# Interface edits in a minibinder against a TetR family protein

The target is a bacterial regulatory protein of the TetR family, from Pseudomonadota.

Target sequence: MPGKTREDSQRTRDTILDAAEQVILCKGMGRTTMGDIAHAANVSRGAVYGHYKNKIDLSIAMCERAFASMEIPVRIKGESALQTLYREGIYLLRLYSEPGPVQRVLHILYLKCDESEDHLALLDIRNEWEAQRMADTEELIIEAVANAELPQTTDIKLANLYLHSLVDGIYSTLFCTNRVPEHKWEIAEKLYQAGFAGLKTLEN

Starting binder sequence: GRERLRREVLEIIREKFREAGLDPEDLREVEREVEEAFSEPDGRIPDVLEVLRHWARSGGSAAASVSFRILFATRRLLRRMAAE

Predicted structure:
């Protein structure tokens, strides 16, 4: 019998991961089974187990694919540190709101994993993602102060926490609930713009 | 350049393996494969990440966690180098 090509095997893995994203978003990590994923992918359970040892292994691969696919937000020539901070916060809100594997995986990590022992690896991935965000923005805040775009008295750690609390609050209010059913992006942008102006008030 | 990138990526890998207390033999194997990837004319970060993905598939959740730490640290390095 001819074996599957490398390209056919990759397409099968992608189909399985696409299905996992959708099923886990619907049912949560705890209620999702390998059988559910196989059914959603229109493949046998044996095919799924041929690629992934178990649900956790599959879920880790799902996260790997999503994070590896993100573009690295690089500095735009001529952009100041404060302008970069603003643009990167908008980019993060876009990641939470625009349909696709990145958005689905971020939703899963924040909303569909409990703190059970079975999901500790995924919670570690979430924590590392957050640590990366905090480190990147701290560097920009330090530069903005050094360039006099923010007051010399700025409390760097507080400003960083403020900015991430702002983004997380917008995400929670607009994208994790049905409180505001329409115009979510326009409202998110306005809330972020208004809150971003508050950075210069966060002094020692 | 390419020599600085190679050095920095290898140091990230060593640091994250050390922090996680992983088997030194696994580190030596990964180092060898990463060095090989950098020796190819077009070898770059995607090849390094592929080495790490292959290693992590056999190592369970601890290996996967380390692989993500290396991924995020490498992304941070690339962001910093692009700004220079």
């Amino acid at each position: 019998m001819p074996g599957k090509t490398r390209e056919d095997s990759q397409r099968t893995r992608d189909t399985i991961l696409d299905a996992a994203e959708q099923v886990i978003l619907c049912k949560g990590m705890g209620r999702t089974t390998m059988g559910d994923i196989a059914h959603a992918a229109n493949v046998s359970r044996g095919a799924v187990y041929g690629h992934y040892k178990n649900k956790i292994d599959l879920s880790i691969a799902m996260c790997e694919r999503a994070f590896a696919s993100m573009e690295i937000p690089v500095r735009i020539k001529g952009e100041s540190a404060l302008q970069t901070l603003y643009r990167e916060g908008i980019y993060l809100l876009r990641l939470y709101s625009e349909p696709g594997p990145v958005q689905r995986v971020l939703h899963i990590l924040y909303l569909k994993c409990d703190e059970s022992e079975d999901h500790l690896a995924l919670l570690d991935i979430r924590n590392e993602w957050e640590a990366q965000r905090m480190a990147d923005t701290e560097e920009l805040i330090i530069e903005a102060v050094a360039n006099a775009e923010l007051p010399q008295t700025t409390d760097i750690k507080l400003a960083n926490l403020y900015l991430h609390s702002l983004v997380d609050g917008i995400y929670s209010t607009l994208f994790c609930t049905n409180r505001v059913p329409e115009h979510k992006w326009e409202i998110a942008e306005k809330l972020y713009q208004a809150g971003f102006a508050g950075l210069k008030t966060l002094e020692n | 350049g390419r020599e600085r990138l190679r050095r920095e990526v290898l140091e990230i890998i060593r640091e994250k393996f050390r922090e996680a207390g992983l088997d030194p033999e696994d580190l030596r194997e990964v180092e060898r494969e990463v060095e090989e990837a950098f020796s190819e004319p077009d070898g770059r970060i995607p090849d390094v990440l592929e080495v790490l993905r292959h290693w992590a598939r056999s190592g369970g959740s601890a290996a996967a966690s380390v692989s993500f730490r290396i991924l995020f640290a490498t992304r941070r390095l690339l962001r910093r180098m692009a700004a220079e």

All structures and binding effects described here are predicted by computation, not measured in a laboratory.

## The arginine-bearing surface of the binder

Variant R76H, assessed against the target, shows a predicted loss in affinity relative to the starting design. On binder helix 4, R76 rests against target Q132 and A135 and forms salt bridges with D136 and E139. Histidine is shorter and mostly uncharged, so it probably cannot serve this acidic patch, although the variant's placement is too uncertain to show its contacts.

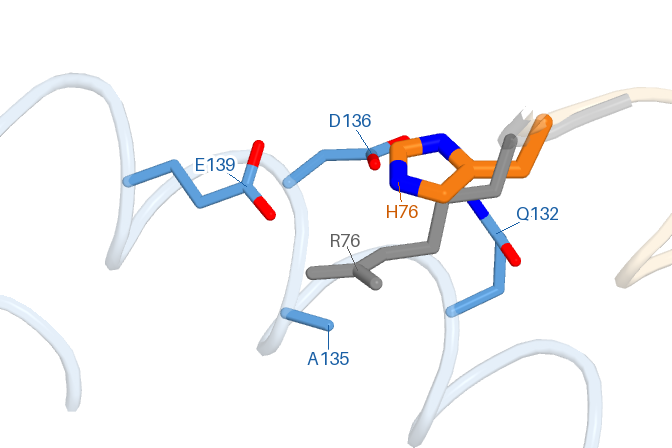
R76H is laid onto the starting design's pose near target Q132, A135, D136 and E139, with the old side chain in gray, the new one in orange and target residues in blue. Throughout, dashed lines are the polar contacts of just the one model drawn; some don't hold up in repeat predictions, and the text doesn't count them.

With R75I in place, the binder is predicted to underperform the current lead, which is still the starting design. R75, also on helix 4, hydrogen bonds to the backbone of target loop residues M70 and E71 and lies against M70 and I72. The variant cannot be positioned reliably. An isoleucine side chain donates no hydrogen bonds, which may make it a poor partner for exposed backbone.

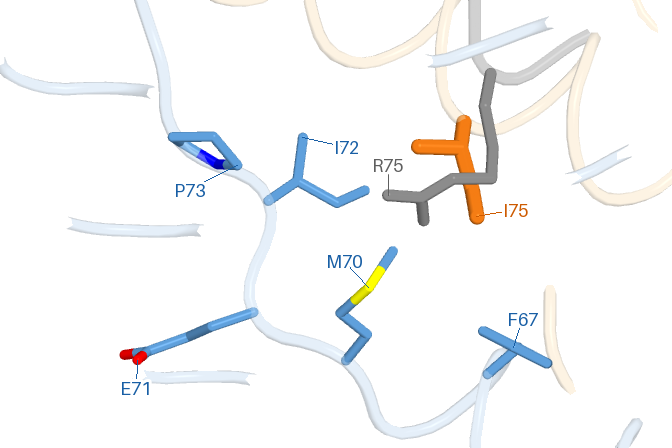
R75I is shown beside target F67, M70, E71, I72 and P73.

For the variant combining F68Y and R79G, computed binding is far weaker than that of the current lead. On helix 4, F68 sits among target C63, E64, F67 and I125, while R79 pairs with target E88 and D136 and hydrogen bonds to the P73 backbone. No dependable complex emerges for the variant. Burying a hydroxyl may be costly, and glycine both removes a charge and tends to destabilize helices, so either edit could be responsible.

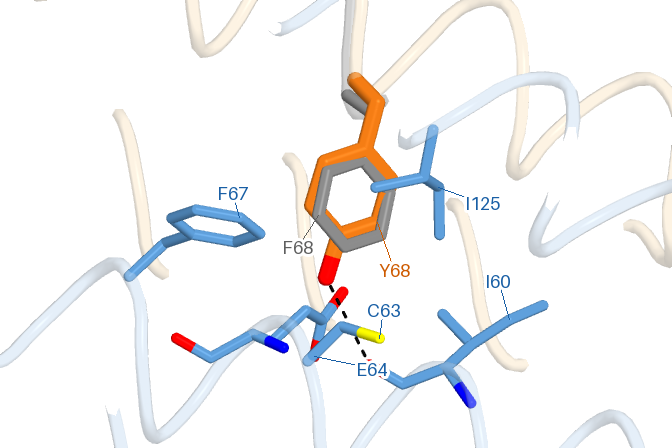
F68Y is shown among target I60, C63, E64, F67 and I125.

Versus the current lead, the variant with R57V and R75Q is predicted to bind better. On helix 3, R57 has no stable partner, whereas V57 rests against target D57. Q75 exchanges the arginine's loop hydrogen bonds for a bond to the backbone of target F67.

The binder also shifts on the target. Its D47 gains a salt bridge with target R6, and its R53 meets target Y52 and pairs with D57. Binder A64, R76 and L78 lose their respective contacts with target I60, E139 and I72. The gain may reflect this rearrangement and cannot be assigned to either edit alone. Both are carried forward.

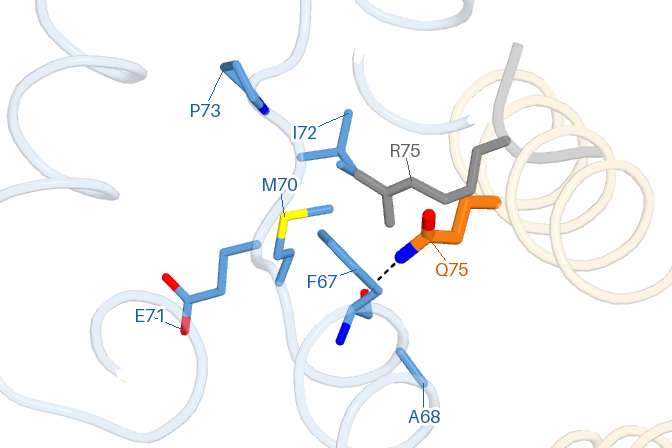
R75Q is shown with target F67, A68 and the stretch from M70 to P73.

## Helix 4 and the loop before it

With A64F applied, binding to the target is expected to be reduced. In the current lead, A64 on helix 4 touches target A121. The phenylalanine instead reaches target D57 and I60, while binder R53 loses contact with target Y52 and binder R79 gains a salt bridge with target D136. The large ring may be intruding on the surface that R53 uses, and the edit is not kept.

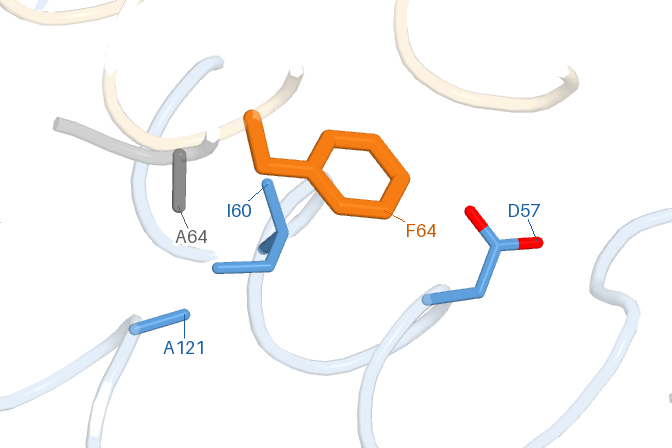
A64F is shown with target D57, I60 and A121.

Variant L71Y shows a large predicted loss in affinity. L71 on helix 4 lies against target E64 and F67, and the tyrosine variant has no trustworthy bound arrangement. A plausible reading is that this space accommodates leucine but not a longer, rigid ring with a polar tip.

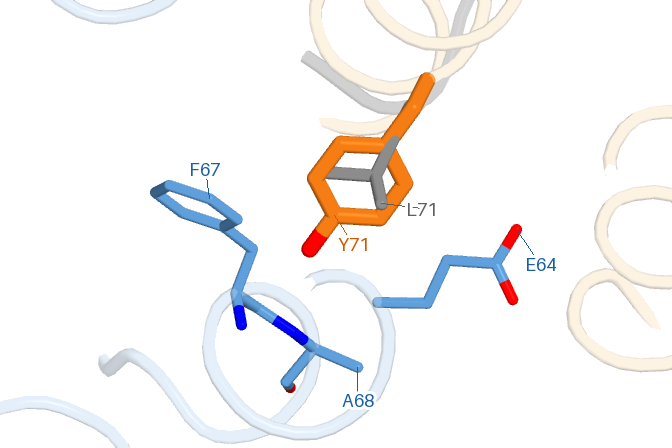
L71Y is shown next to target E64, F67 and A68.

With A64V in place, the modelled binder outperforms the current lead by a wide margin. Valine keeps the alanine's contact with target A121 and extends it to D124 and I125, and binder F68 now reaches target E128 as well. A modest increase in nonpolar bulk appears to fill a gap against this target helix, whereas the much larger phenylalanine turns toward a different one. This variant becomes the current lead.

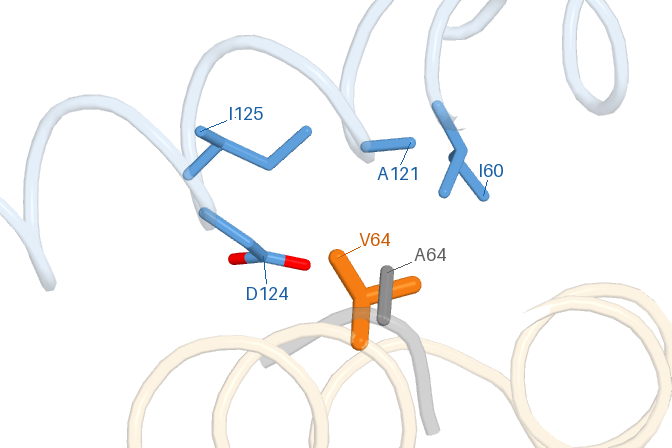
A64V is shown with target I60, A121, D124 and I125.

For the S61H variant, predicted binding is on par with that of the current lead. S61, in the loop before helix 4, hydrogen bonds to target D124. Histidine preserves that bond and also leans against target L120 and D124. The added contact brings no evident benefit, so serine stays.

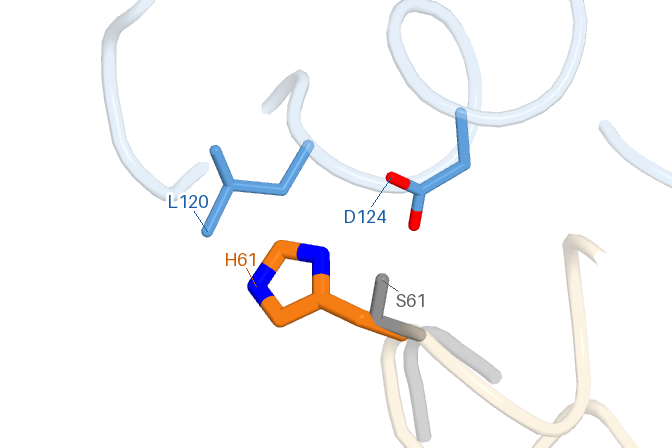
S61H is shown beside target L120 and D124.

## Helix 3 and the contacts around target E128

Versus the current lead, the variant with R53I and R79K is computed to bind far worse. R53 on helix 3 stretches across target Y52, I60, A61 and E64 and forms salt bridges with D57 and E64. Isoleucine retains only contact with A61 and E64. K79 stays against target I72, as R79 does, and adds a salt bridge with target E88. Elsewhere, binder L49 settles against target A68 and binder E50 pairs with target R13. Losing the reach and charge of R53 probably outweighs these gains, though R79K may contribute to the loss.

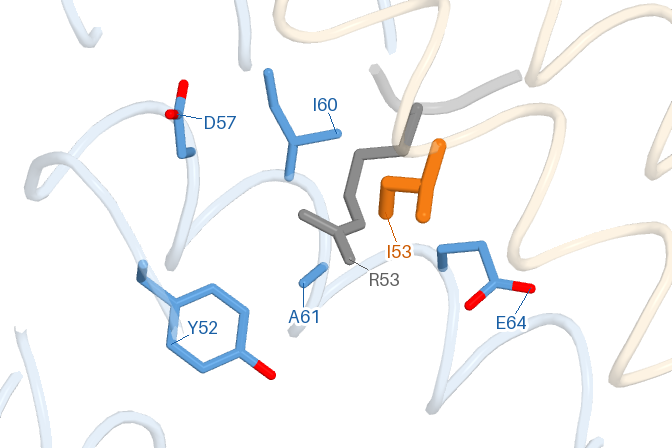
R53I is shown with target Y52, D57, I60, A61 and E64.

With V64I and R69E applied, binding is expected to be roughly maintained. I64 keeps the valine's contacts and adds target I60. On helix 4, R69E replaces a salt bridge to target E128 with a close approach of like charges, while binder R76 gains a hydrogen bond to target Q132. Either both edits matter little or the added contacts offset the repulsion. Neither is adopted.

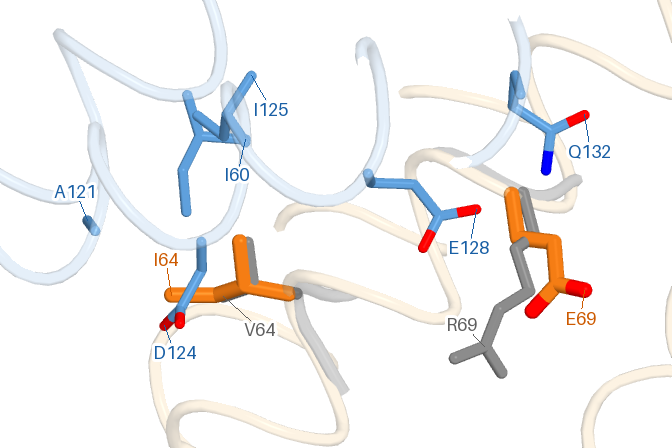
V64I and R69E are shown with target I60, A121, D124, I125, E128 and Q132.

The variant with V57K and R69E shows a large loss in predicted affinity. K57 remains against target D57 and hydrogen bonds to the backbone of target H51, and E69 again sits near target E128. Binder R53 loses its contact with target Y52 and its salt bridge with D57, and binder S61 loses its bond to target D124. New contacts from binder V64, R79 and A82 do not compensate. Because R69E is tolerated alongside V64I, the lysine is the likelier cause, perhaps by repelling nearby R53, but it is not tested alone.

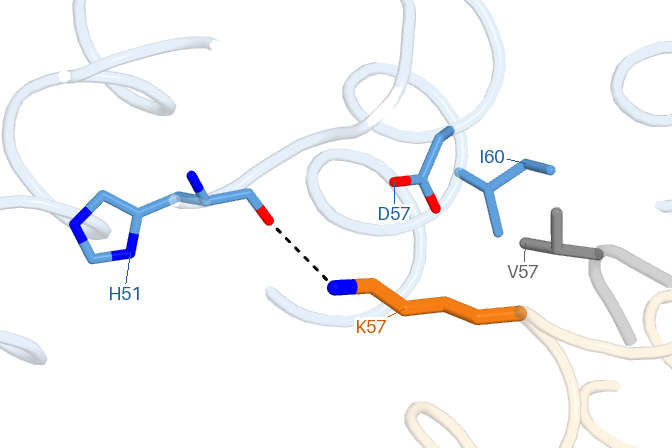
V57K is shown with target H51, D57 and I60.

With D47G and R69A in place, the binder is predicted to about match the current lead. Glycine at position 47 of helix 3 gives up the salt bridge with target R6. A69 still touches target E128 but cannot pair with its charge, and binder R79 gains contact with target P73. These salt bridges seem to contribute little, as is common for ion pairs exposed to water. The lead is unchanged.

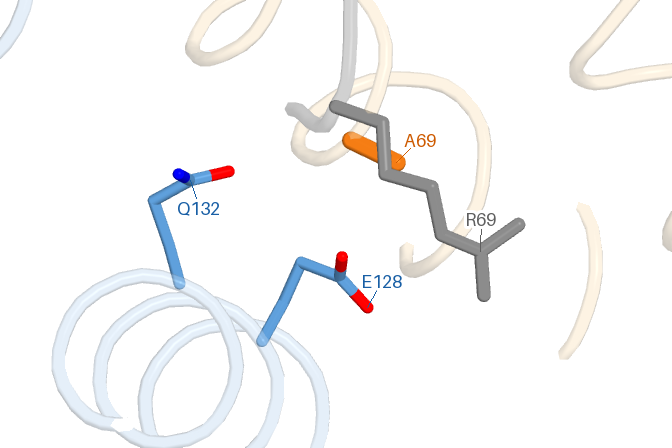
R69A is shown near target E128 and Q132.

For the variant combining R53N and V57N, modelled binding is far weaker than that of the current lead. N53 touches only target E64 and forms none of the arginine's salt bridges. N57 hydrogen bonds to target D57 in place of the valine's packing, and binder F68 loses contact with target E128. Short, neutral amides appear unable to cover this partly acidic, partly nonpolar surface, though the share of each edit is unknown.

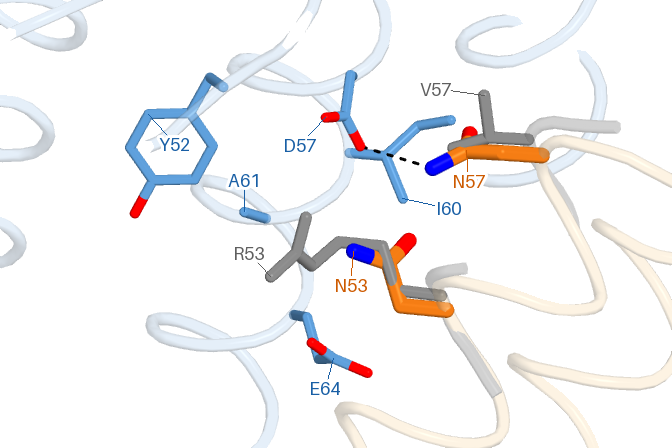
R53N and V57N are shown with target Y52, D57, I60, A61 and E64.

Versus the current lead, the variant with V57S and R69Q is predicted to bind worse. S57 stays against target D57 and hydrogen bonds to target K53, while Q69 trades the salt bridge with target E128 for a hydrogen bond. Binder R53 loses its salt bridge with target E64, and binder V64 loses contact with target A121. Since position 69 tolerates change in some other variants, removal of the nonpolar valine at 57 is the more plausible cause.

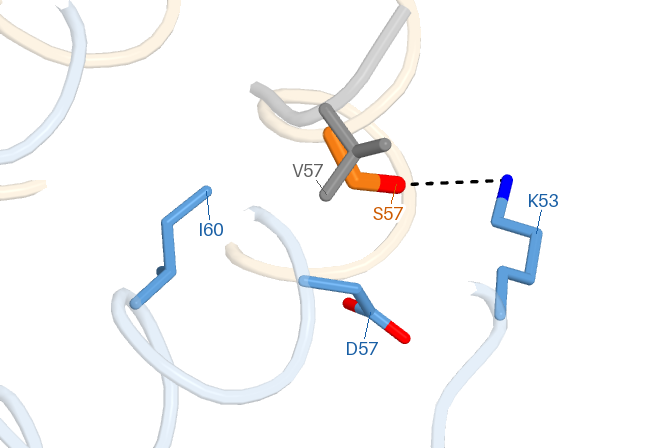
V57S is shown with target K53, D57 and I60.

With R53L applied, binding to the target is expected to be reduced. Leucine keeps contact with target I60 and A61 but gives up Y52 and the salt bridges with D57 and E64. Binder V57 gains contact with target I60, which does not make up the difference. This single edit isolates position 53 and suggests that nonpolar contact alone cannot replace a long, positively charged side chain. R53 is retained.

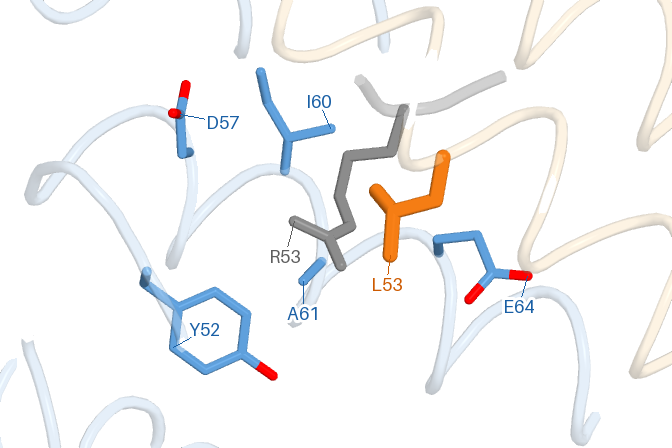
R53L is shown among target Y52, D57, I60, A61 and E64.

## Helix 3 and the contact with target D136

The variant with L49Y and R76K shows a predicted gain in affinity. L49 on helix 3 only grazes target E64 and A68, whereas Y49 makes full contact with A68. K76 preserves the salt bridge with target D136, supplying a charge that histidine largely lacks. Binder Q75 moves against target A68, leaving I72 and its bond to the F67 backbone, and binder R79 gains a hydrogen bond to the backbone of target I72. The aromatic ring may improve the fit, but neither edit is tested alone. Both are carried forward.

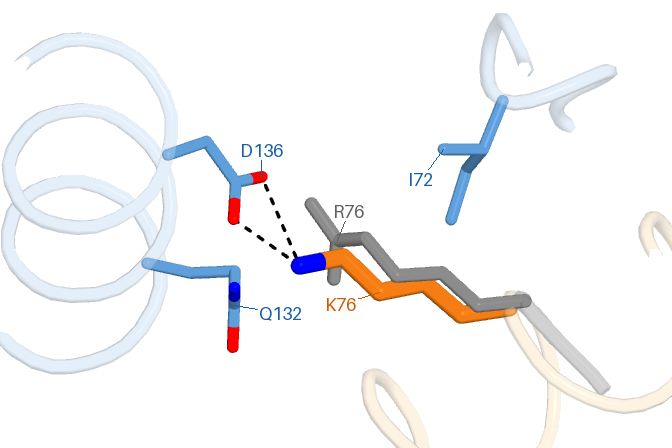
R76K is shown with target I72, Q132 and D136.

With S58E in place, the binder approximately matches the current lead in computed binding. S58 on helix 3 has no lasting contact with the target. Glutamate adds a salt bridge with target K53, while binder F68 loses contact with target E128. The changes may cancel, or the new ion pair may simply be worth little. The edit is not kept.

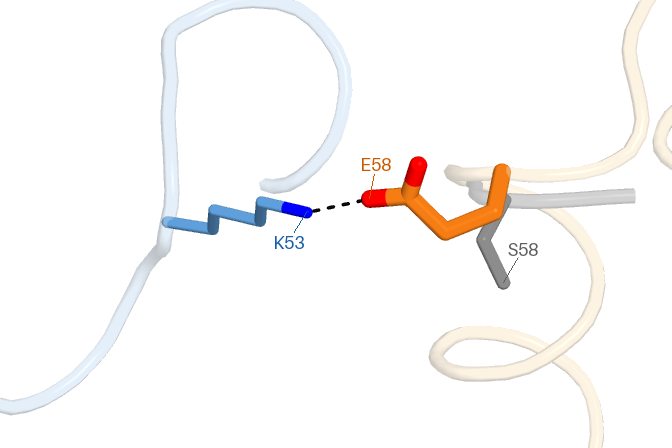
S58E is shown beside target K53.

## The interface as a whole

The best design overall carries L49Y, R57V, A64V, R75Q and R76K. It is predicted to bind far better than the starting design, and its interface is modelled with confidence.

Final binder sequence: GRERLRREVLEIIREKFREAGLDPEDLREVEREVEEAFSEPDGRIPDVYEVLRHWAVSGGSAAVSVSFRILFATQKLLRRMAAE

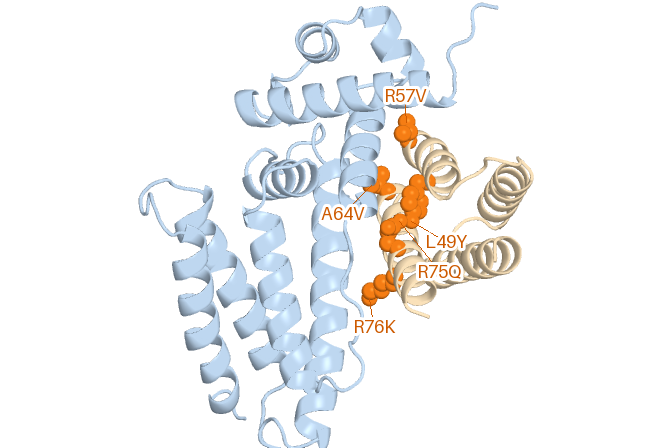
The whole final complex is shown with the target in pale blue, the binder in pale orange and the side chains that differ from the start as orange spheres.

The predictions favor a nonpolar center on binder helix 4, with F68, L71 and F72 gathered around target F67 and F72 also meeting target W129. Position 64 does best with a compact, branched side chain against target A121, D124 and I125, and valine there gives the only gain traced to a single edit.

On helix 3, they favor arginine at 53, which spans target I60 and A61 while pairing with D57 and E64. Paired edits give less direct support for valine at 57 and tyrosine at 49. Farther along helix 4, the preferred pattern is a side chain at 75 that can hydrogen bond to target backbone, a positive charge at 76 facing target D136, and arginine at 79 against the target loop at E71 and I72. Salt bridges from binder positions 47, 58 and 69 appear optional.

The predictions argue against bulky rings at 64 and 71, shorter uncharged residues at 53, isoleucine at 75 and histidine at 76. On the evidence of paired edits, they also disfavor polar or charged residues at 57 and the combination of tyrosine at 68 with glycine at 79.